The binder, an antibody Fv, covered a mostly helical face of a BolA-like protein from Stramenopiles, where hydrophobic side chains lay among acidic and basic ones beside a short loop.

Target: MNKLLSDALEADYVMVRDVSGGCGSMYQVLVVSSKFQGVPLVKQHRMVKDALKAEIADMHGLTVRTMTPEKFEAAKAAQGGQ

Starting design: VH: EVQLQQSGAELVRPGALVKLSCKASGFTFTDSTSHWVKQRPEQGLELIGWIDLFRGKIIYDPKFQDKASITADTSSNTAYLQLSSLTSEDTAVYYCARGESDDKLYWGQGTTLTVSS VL: DIKMTQSPSSMSASLGESVTITCKASRDIFKFLSWYQQKPWKSPKTLIYYADDLMDGVPSRFSGSGSGQDYSLTISSLESDDTATYYCLQNRRNPHTFGSGTKLELK

All structures and effects on binding reported here were computed, and none was measured at the bench. Residues are numbered sequentially along each chain, without an antibody numbering scheme. The starting design served as the first working design.

## Variant 1: light-chain K31R

Light-chain K31, in CDR-L1, formed a salt bridge with target D50 while lying near the like-charged target R46. After K31R, the binder was predicted to hold the target more loosely than the working design did. The variant could not be placed reliably and was dropped. Arginine kept the charge, but its broader head may have fitted poorly beside R46.

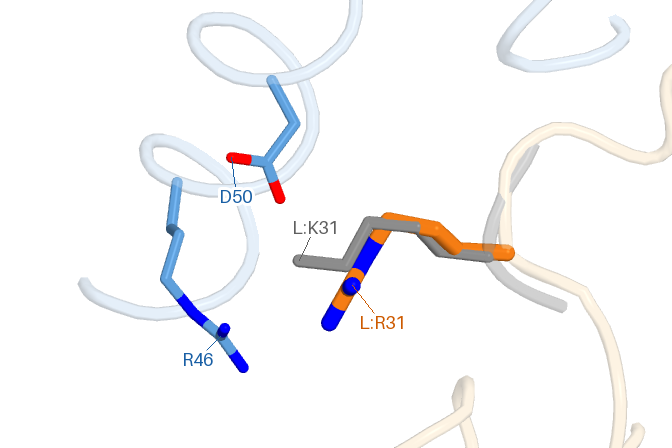
Light-chain K31R near target R46 and D50, with the old side chain gray, the new one orange and target residues blue. Throughout, dashed lines are the polar contacts of just the one model drawn; only those that persist from model to model count as bonds in the text.

## Variant 2: heavy-chain E100K + light-chain R92Q

Heavy-chain E100, in CDR-H3, grazed target Q37 and G38. Light-chain R92, in CDR-L3, paired with target E10 and hydrogen-bonded to the target D7 backbone. Together, the substitutions were predicted to improve binding greatly, and both were kept.

Heavy-chain K100 remained peripheral. Light-chain Q92 hydrogen-bonded to the backbone of target D7 and A8 and made a backbone hydrogen bond with target K35. Light-chain R27 and R93 also engaged D7, and light-chain F30 reached target L4. The loops may have seated better, though neither substitution was isolated.

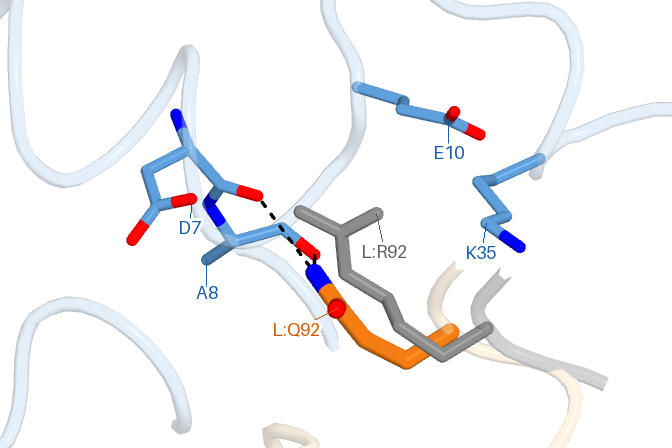
Light-chain R92Q with target D7, A8, E10 and K35.

## Variant 3: light-chain Q92L

Light-chain Q92 hydrogen-bonded with target D7, A8 and K35. Against the working design, Q92L was computed to be worse, and it was discarded. Leucine lay against target V39 in an altered pose, and light-chain R93 lost its salt bridge to target E10. A nonpolar side chain probably could not satisfy the target's exposed backbone.

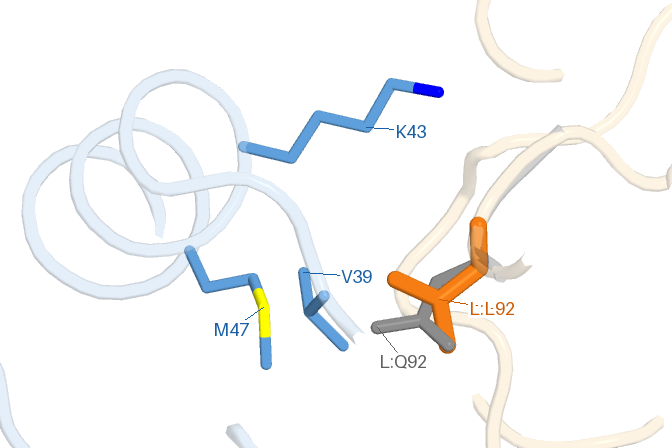
Light-chain Q92L with target V39, K43 and M47, the old binder overlaid on the new pose.

## Variant 4: heavy-chain D52S

Heavy-chain D52, in CDR-H2, had no lasting contact with the target. The predicted effect of D52S was stabilizing for binding, and it entered the working design. Serine made no steady contact either, so the contacts did not explain the gain.

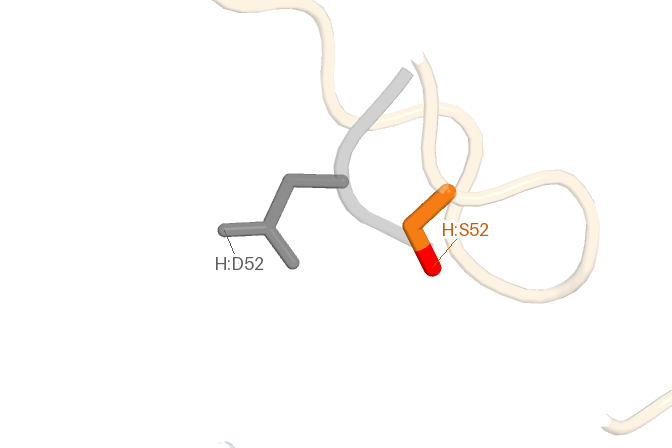
Heavy-chain D52S, with no target residue close enough to draw.

## Variant 5: heavy-chain D103E + light-chain Y49K

Heavy-chain D103, in CDR-H3, and light-chain Y49, in the framework, both brushed target K43. The pair appeared detrimental to modelled binding and was set aside. Neither new residue held a contact, and light-chain K31 stopped packing against target D50. Adding lysine near K43 may have been repulsive, but the substitutions were not separated.

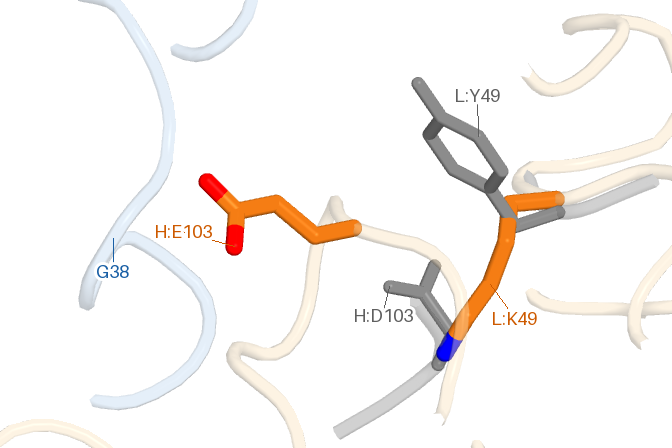
Heavy-chain D103E + light-chain Y49K with target G38, the old binder overlaid on the new pose.

## Variant 6: light-chain F30Y + R93G

Light-chain F30 rested on target L4 and A8. Light-chain R93 formed salt bridges with target D7 and E10 and hydrogen-bonded to the D7 backbone. The substitutions left a weaker predicted binder and were not kept.

Tyrosine preserved the packing, but glycine only skimmed E10, and light-chain R27 lost its salt bridge to D7. A looser hold on this acidic patch was plausible, although the added hydroxyl could also have contributed.

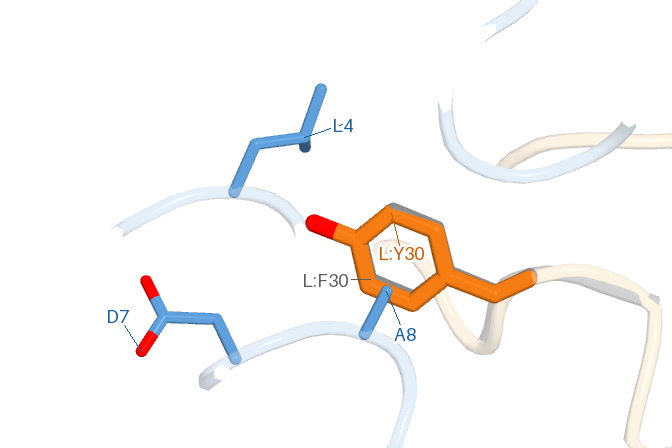
Light-chain F30Y with target L4, D7 and A8.

## Variant 7: heavy-chain S101L + light-chain F30W

Heavy-chain S101 lightly touched the target loop at Q37, G38 and V39, while light-chain F30 lay on target L4 and A8. With both substitutions, the binder was expected to hold on far more loosely, so the working design stood. No dependable pose emerged. Both side chains grew, and either could have crowded the interface.

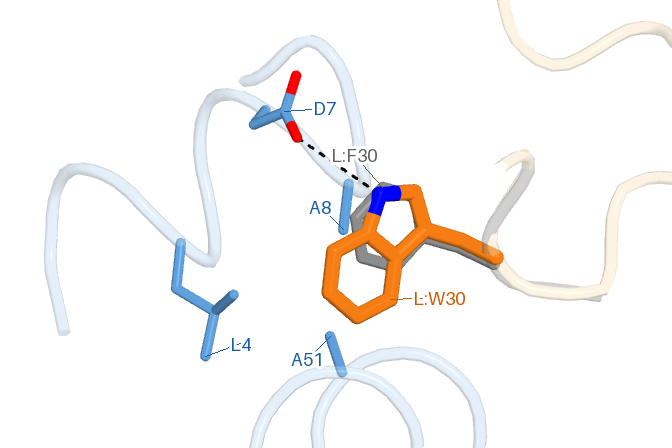
Light-chain F30W with target L4, D7, A8 and A51.

## Variant 8: light-chain N91M

Light-chain N91, in CDR-L3, made a backbone hydrogen bond with target K35. The prediction was that N91M would improve binding, and it was carried forward. Methionine retained that bond, and heavy-chain S101 now packed against target G38. The benefit may have been indirect, through the arrangement of neighboring loops.

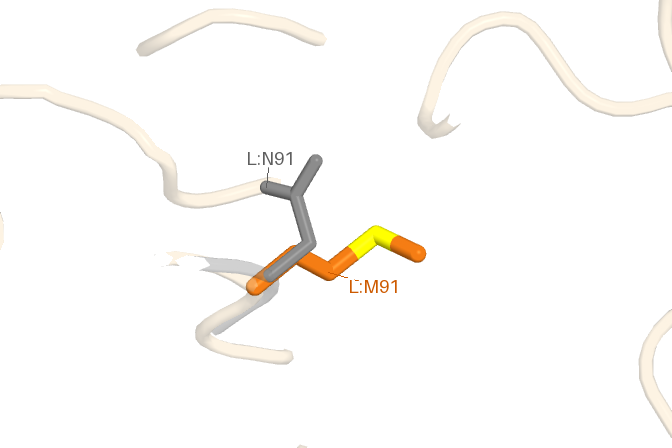
Light-chain N91M, with no target residue close enough to draw.

## Variant 9: heavy-chain F54Q + light-chain Y50F

Heavy-chain F54, in CDR-H2, contacted target Q37, T68, P69 and E70. Light-chain Y50, in CDR-L2, lay against target K43 and M47 and hydrogen-bonded to target D50. The pair was computed to be far worse than the working design and was rejected. The binding pose became uncertain. Losing the heavy-chain ring, the light-chain hydroxyl or both could have been responsible.

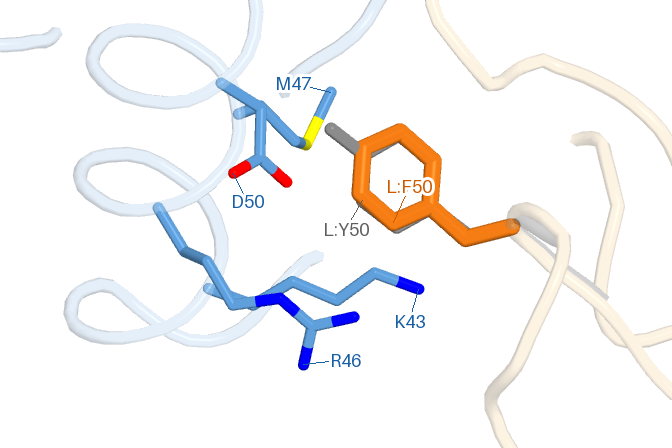
Light-chain Y50F with target K43, R46, M47 and D50.

## Variant 10: light-chain D52E + N94S

At this stage, neither light-chain D52, in CDR-L2, nor light-chain N94, in CDR-L3, touched the target consistently. The modelled effect was stabilizing for binding, and both substitutions were adopted.

Light-chain E52 formed a salt bridge with target R46, as aspartate had in the starting design, while light-chain S94 made no steady contact. Glutamate's longer reach offered a likely explanation, though it was not tried alone.

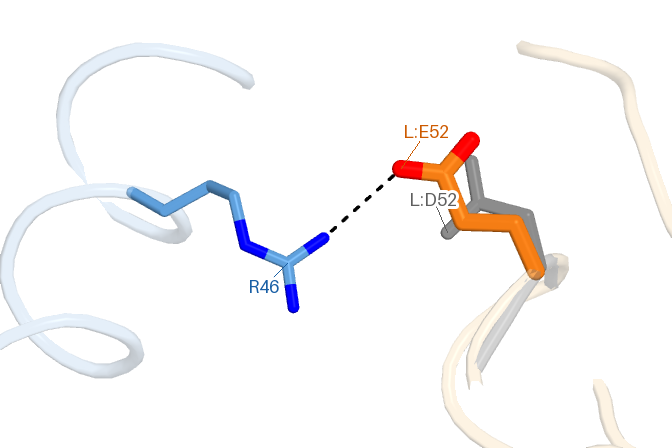
Light-chain D52E with target R46.

## Variant 11: light-chain R93K

Light-chain R93 paired with target D7 and E10 and bonded to the D7 backbone. R93K appeared inconsequential for predicted binding, and arginine stayed. Lysine merely grazed E10, so arginine's specific contacts seemed dispensable. A positive charge near the acidic patch may have been enough.

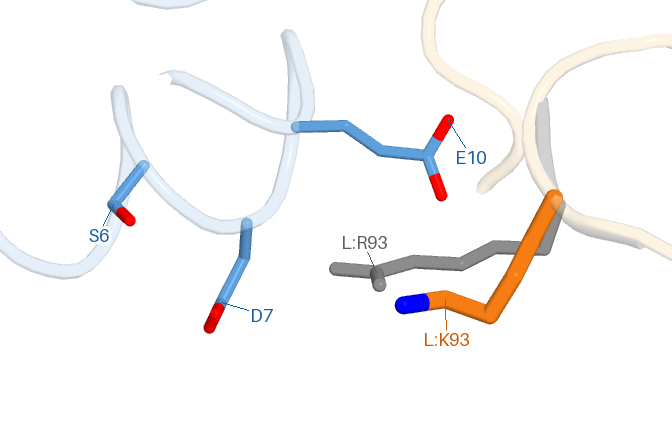
Light-chain R93K with target S6, D7 and E10.

## Variant 12: heavy-chain R55Q + light-chain K31Y

Heavy-chain R55, in CDR-H2, rested against target S34, and light-chain K31 paired with target D50. The substitutions left a much weaker predicted binder and were dropped. The complex could not be modelled with confidence. Tyrosine removed the charge facing D50 and added bulk, consistent with a need for lysine, but R55Q may have shared the cost.

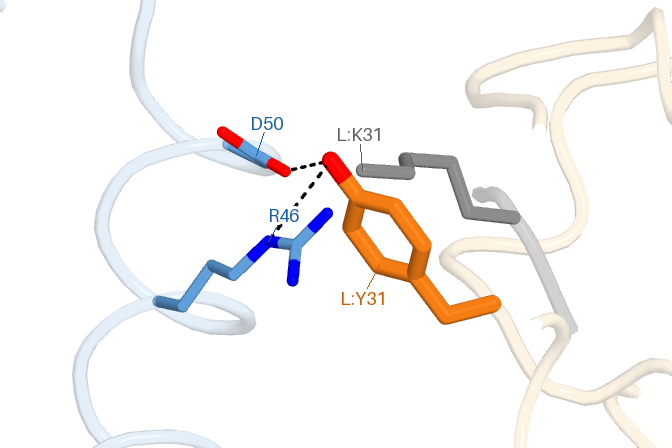
Light-chain K31Y with target R46 and D50.

## Variant 13: heavy-chain D31L

Heavy-chain D31, in CDR-H1, made only glancing contact with target Q37. After D31L, the binder was predicted to hold on about as tightly as the working design, which was retained. Leucine found no steady partner, and light-chain F30 lost contact with target A51. This rim position probably contributed little with either side chain.

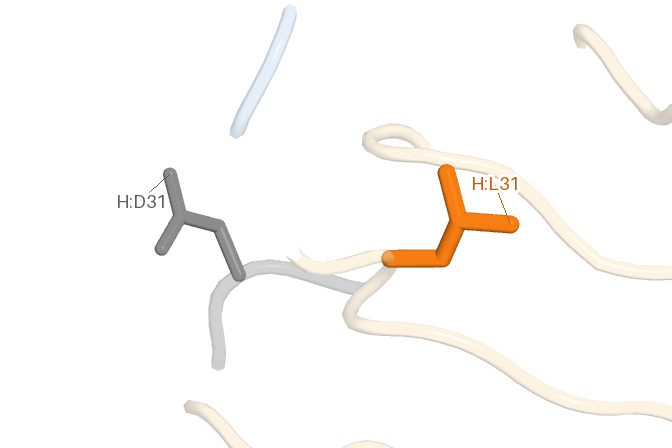
Heavy-chain D31L, the old binder overlaid on the new pose, with no target residue close enough to draw.

## Variant 14: light-chain Q92N + R93K

Light-chain Q92 hydrogen-bonded with target D7, A8 and K35, and light-chain R93 paired with target D7 and E10. Binding was expected to be compromised, and the pair was not adopted.

Asparagine kept the bonds to A8 and K35 but lost the one to D7. Lysine bonded to the D7 backbone without forming salt bridges. Since R93K alone had been neutral, the shorter amide at position 92 was the likelier cause.

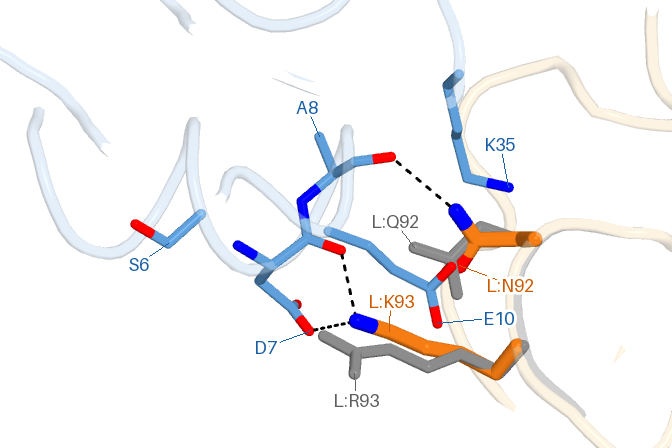
Light-chain Q92N + R93K with target S6, D7, A8, E10 and K35.

## Variant 15: heavy-chain S101N

Heavy-chain S101 sat against target G38. S101N was computed to be worse than the working design, and serine stayed. Asparagine hydrogen-bonded to the G38 backbone and reached target V39, while heavy-chain D103 gained a salt bridge with target K43. These added contacts did not explain the loss, although both larger replacements tried here occurred in poorer variants.

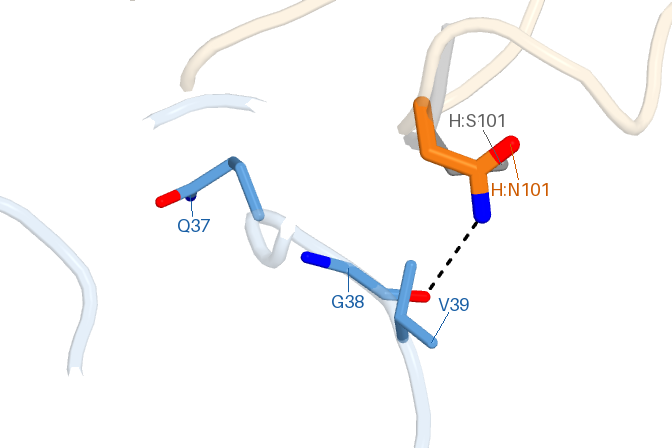
Heavy-chain S101N with target Q37, G38 and V39.

## Variant 16: light-chain K31P

Light-chain K31 lay against target D50 and formed a salt bridge with it. The predicted effect of K31P was strongly destabilizing for binding, and it was discarded. No trustworthy pose was found. Proline removed the charge and may also have distorted CDR-L1, whose flanking phenylalanines both contacted the target.

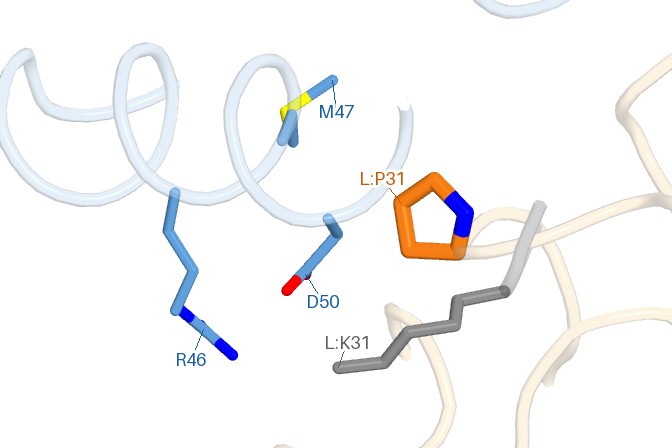
Light-chain K31P with target R46, M47 and D50, the variant overlaid on the earlier design's pose.

## Variant 17: light-chain Y50D + D53L

Light-chain Y50 covered target K43, R46 and M47 and hydrogen-bonded to target D50. Light-chain D53, also in CDR-L2, formed salt bridges with K43 and R46. The pair appeared severely detrimental to modelled binding and was rejected.

The binder's placement was unresolved. Aspartate would have replaced a packing ring with a charge near target D50, and leucine could not pair with the basic residues. Either might have been costly.

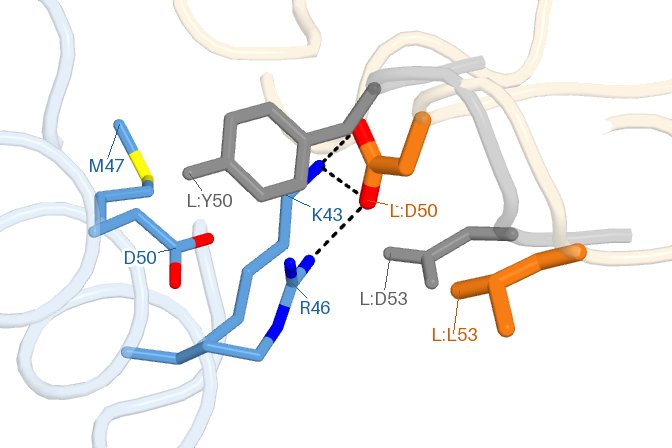
Light-chain Y50D + D53L with target K43, R46, M47 and D50.

## Variant 18: light-chain D53Y

Light-chain D53 bridged target K43 and R46. D53Y left a weaker predicted binder, and aspartate was kept. Tyrosine leaned on K43, but the salt bridges vanished and light-chain Y50 lost contact with R46. Aromatic packing apparently could not replace charge pairing on this basic patch.

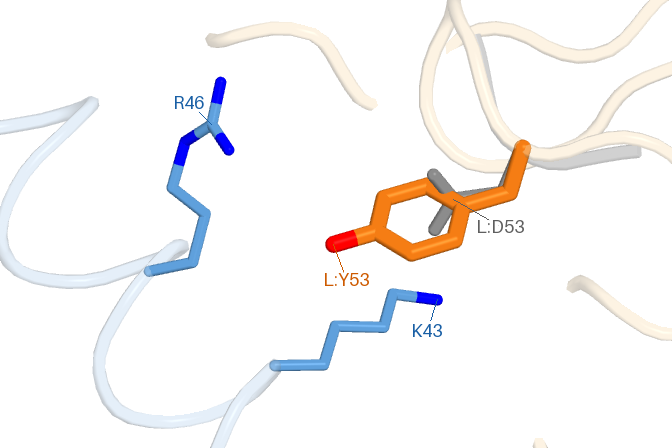
Light-chain D53Y with target K43 and R46.

## The final design

The best design was variant 10, carrying heavy-chain D52S + E100K and light-chain D52E + N91M + R92Q + N94S. It was predicted to bind far better than the starting design, with a confidently modelled interface.

Final design: VH: EVQLQQSGAELVRPGALVKLSCKASGFTFTDSTSHWVKQRPEQGLELIGWISLFRGKIIYDPKFQDKASITADTSSNTAYLQLSSLTSEDTAVYYCARGKSDDKLYWGQGTTLTVSS VL: DIKMTQSPSSMSASLGESVTITCKASRDIFKFLSWYQQKPWKSPKTLIYYAEDLMDGVPSRFSGSGSGQDYSLTISSLESDDTATYYCLQMQRSPHTFGSGTKLELK

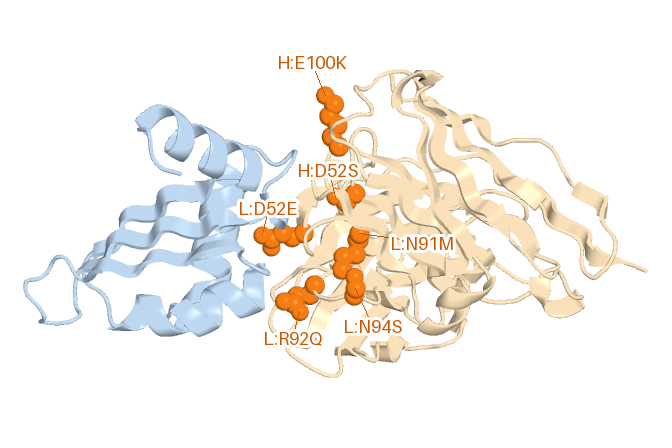
The whole final complex, with the target pale blue, the binder pale orange and side chains that differ from the start as orange spheres.

## What the target wants

The predictions favored an interface carried mainly by the light chain. Acidic light-chain E52 and D53 met the target's basic R46, with D53 also reaching K43, while light-chain K31 paired with target D50. Aromatic light-chain F30 covered target L4, A8 and A51, and light-chain Y50 lay over K43, R46 and M47. Light-chain F32, never varied, covered target L9, K35 and M47.

In CDR-L3, the predictions favored methionine at 91, glutamine at 92 to reach the target backbone at D7 and A8, and arginine or lysine at 93 near target D7 and E10. On the heavy chain, they preferred serine at 52 and at 101, the latter against target G38. Heavy-chain F54 and R55 rested on target S34, but like light-chain F30 and Y50 they were only changed in pairs, leaving their individual importance uncertain.

The predictions argued against replacing light-chain K31, even with arginine, removing the charge at light-chain 53, making light-chain 92 shorter or nonpolar, and enlarging heavy-chain 101.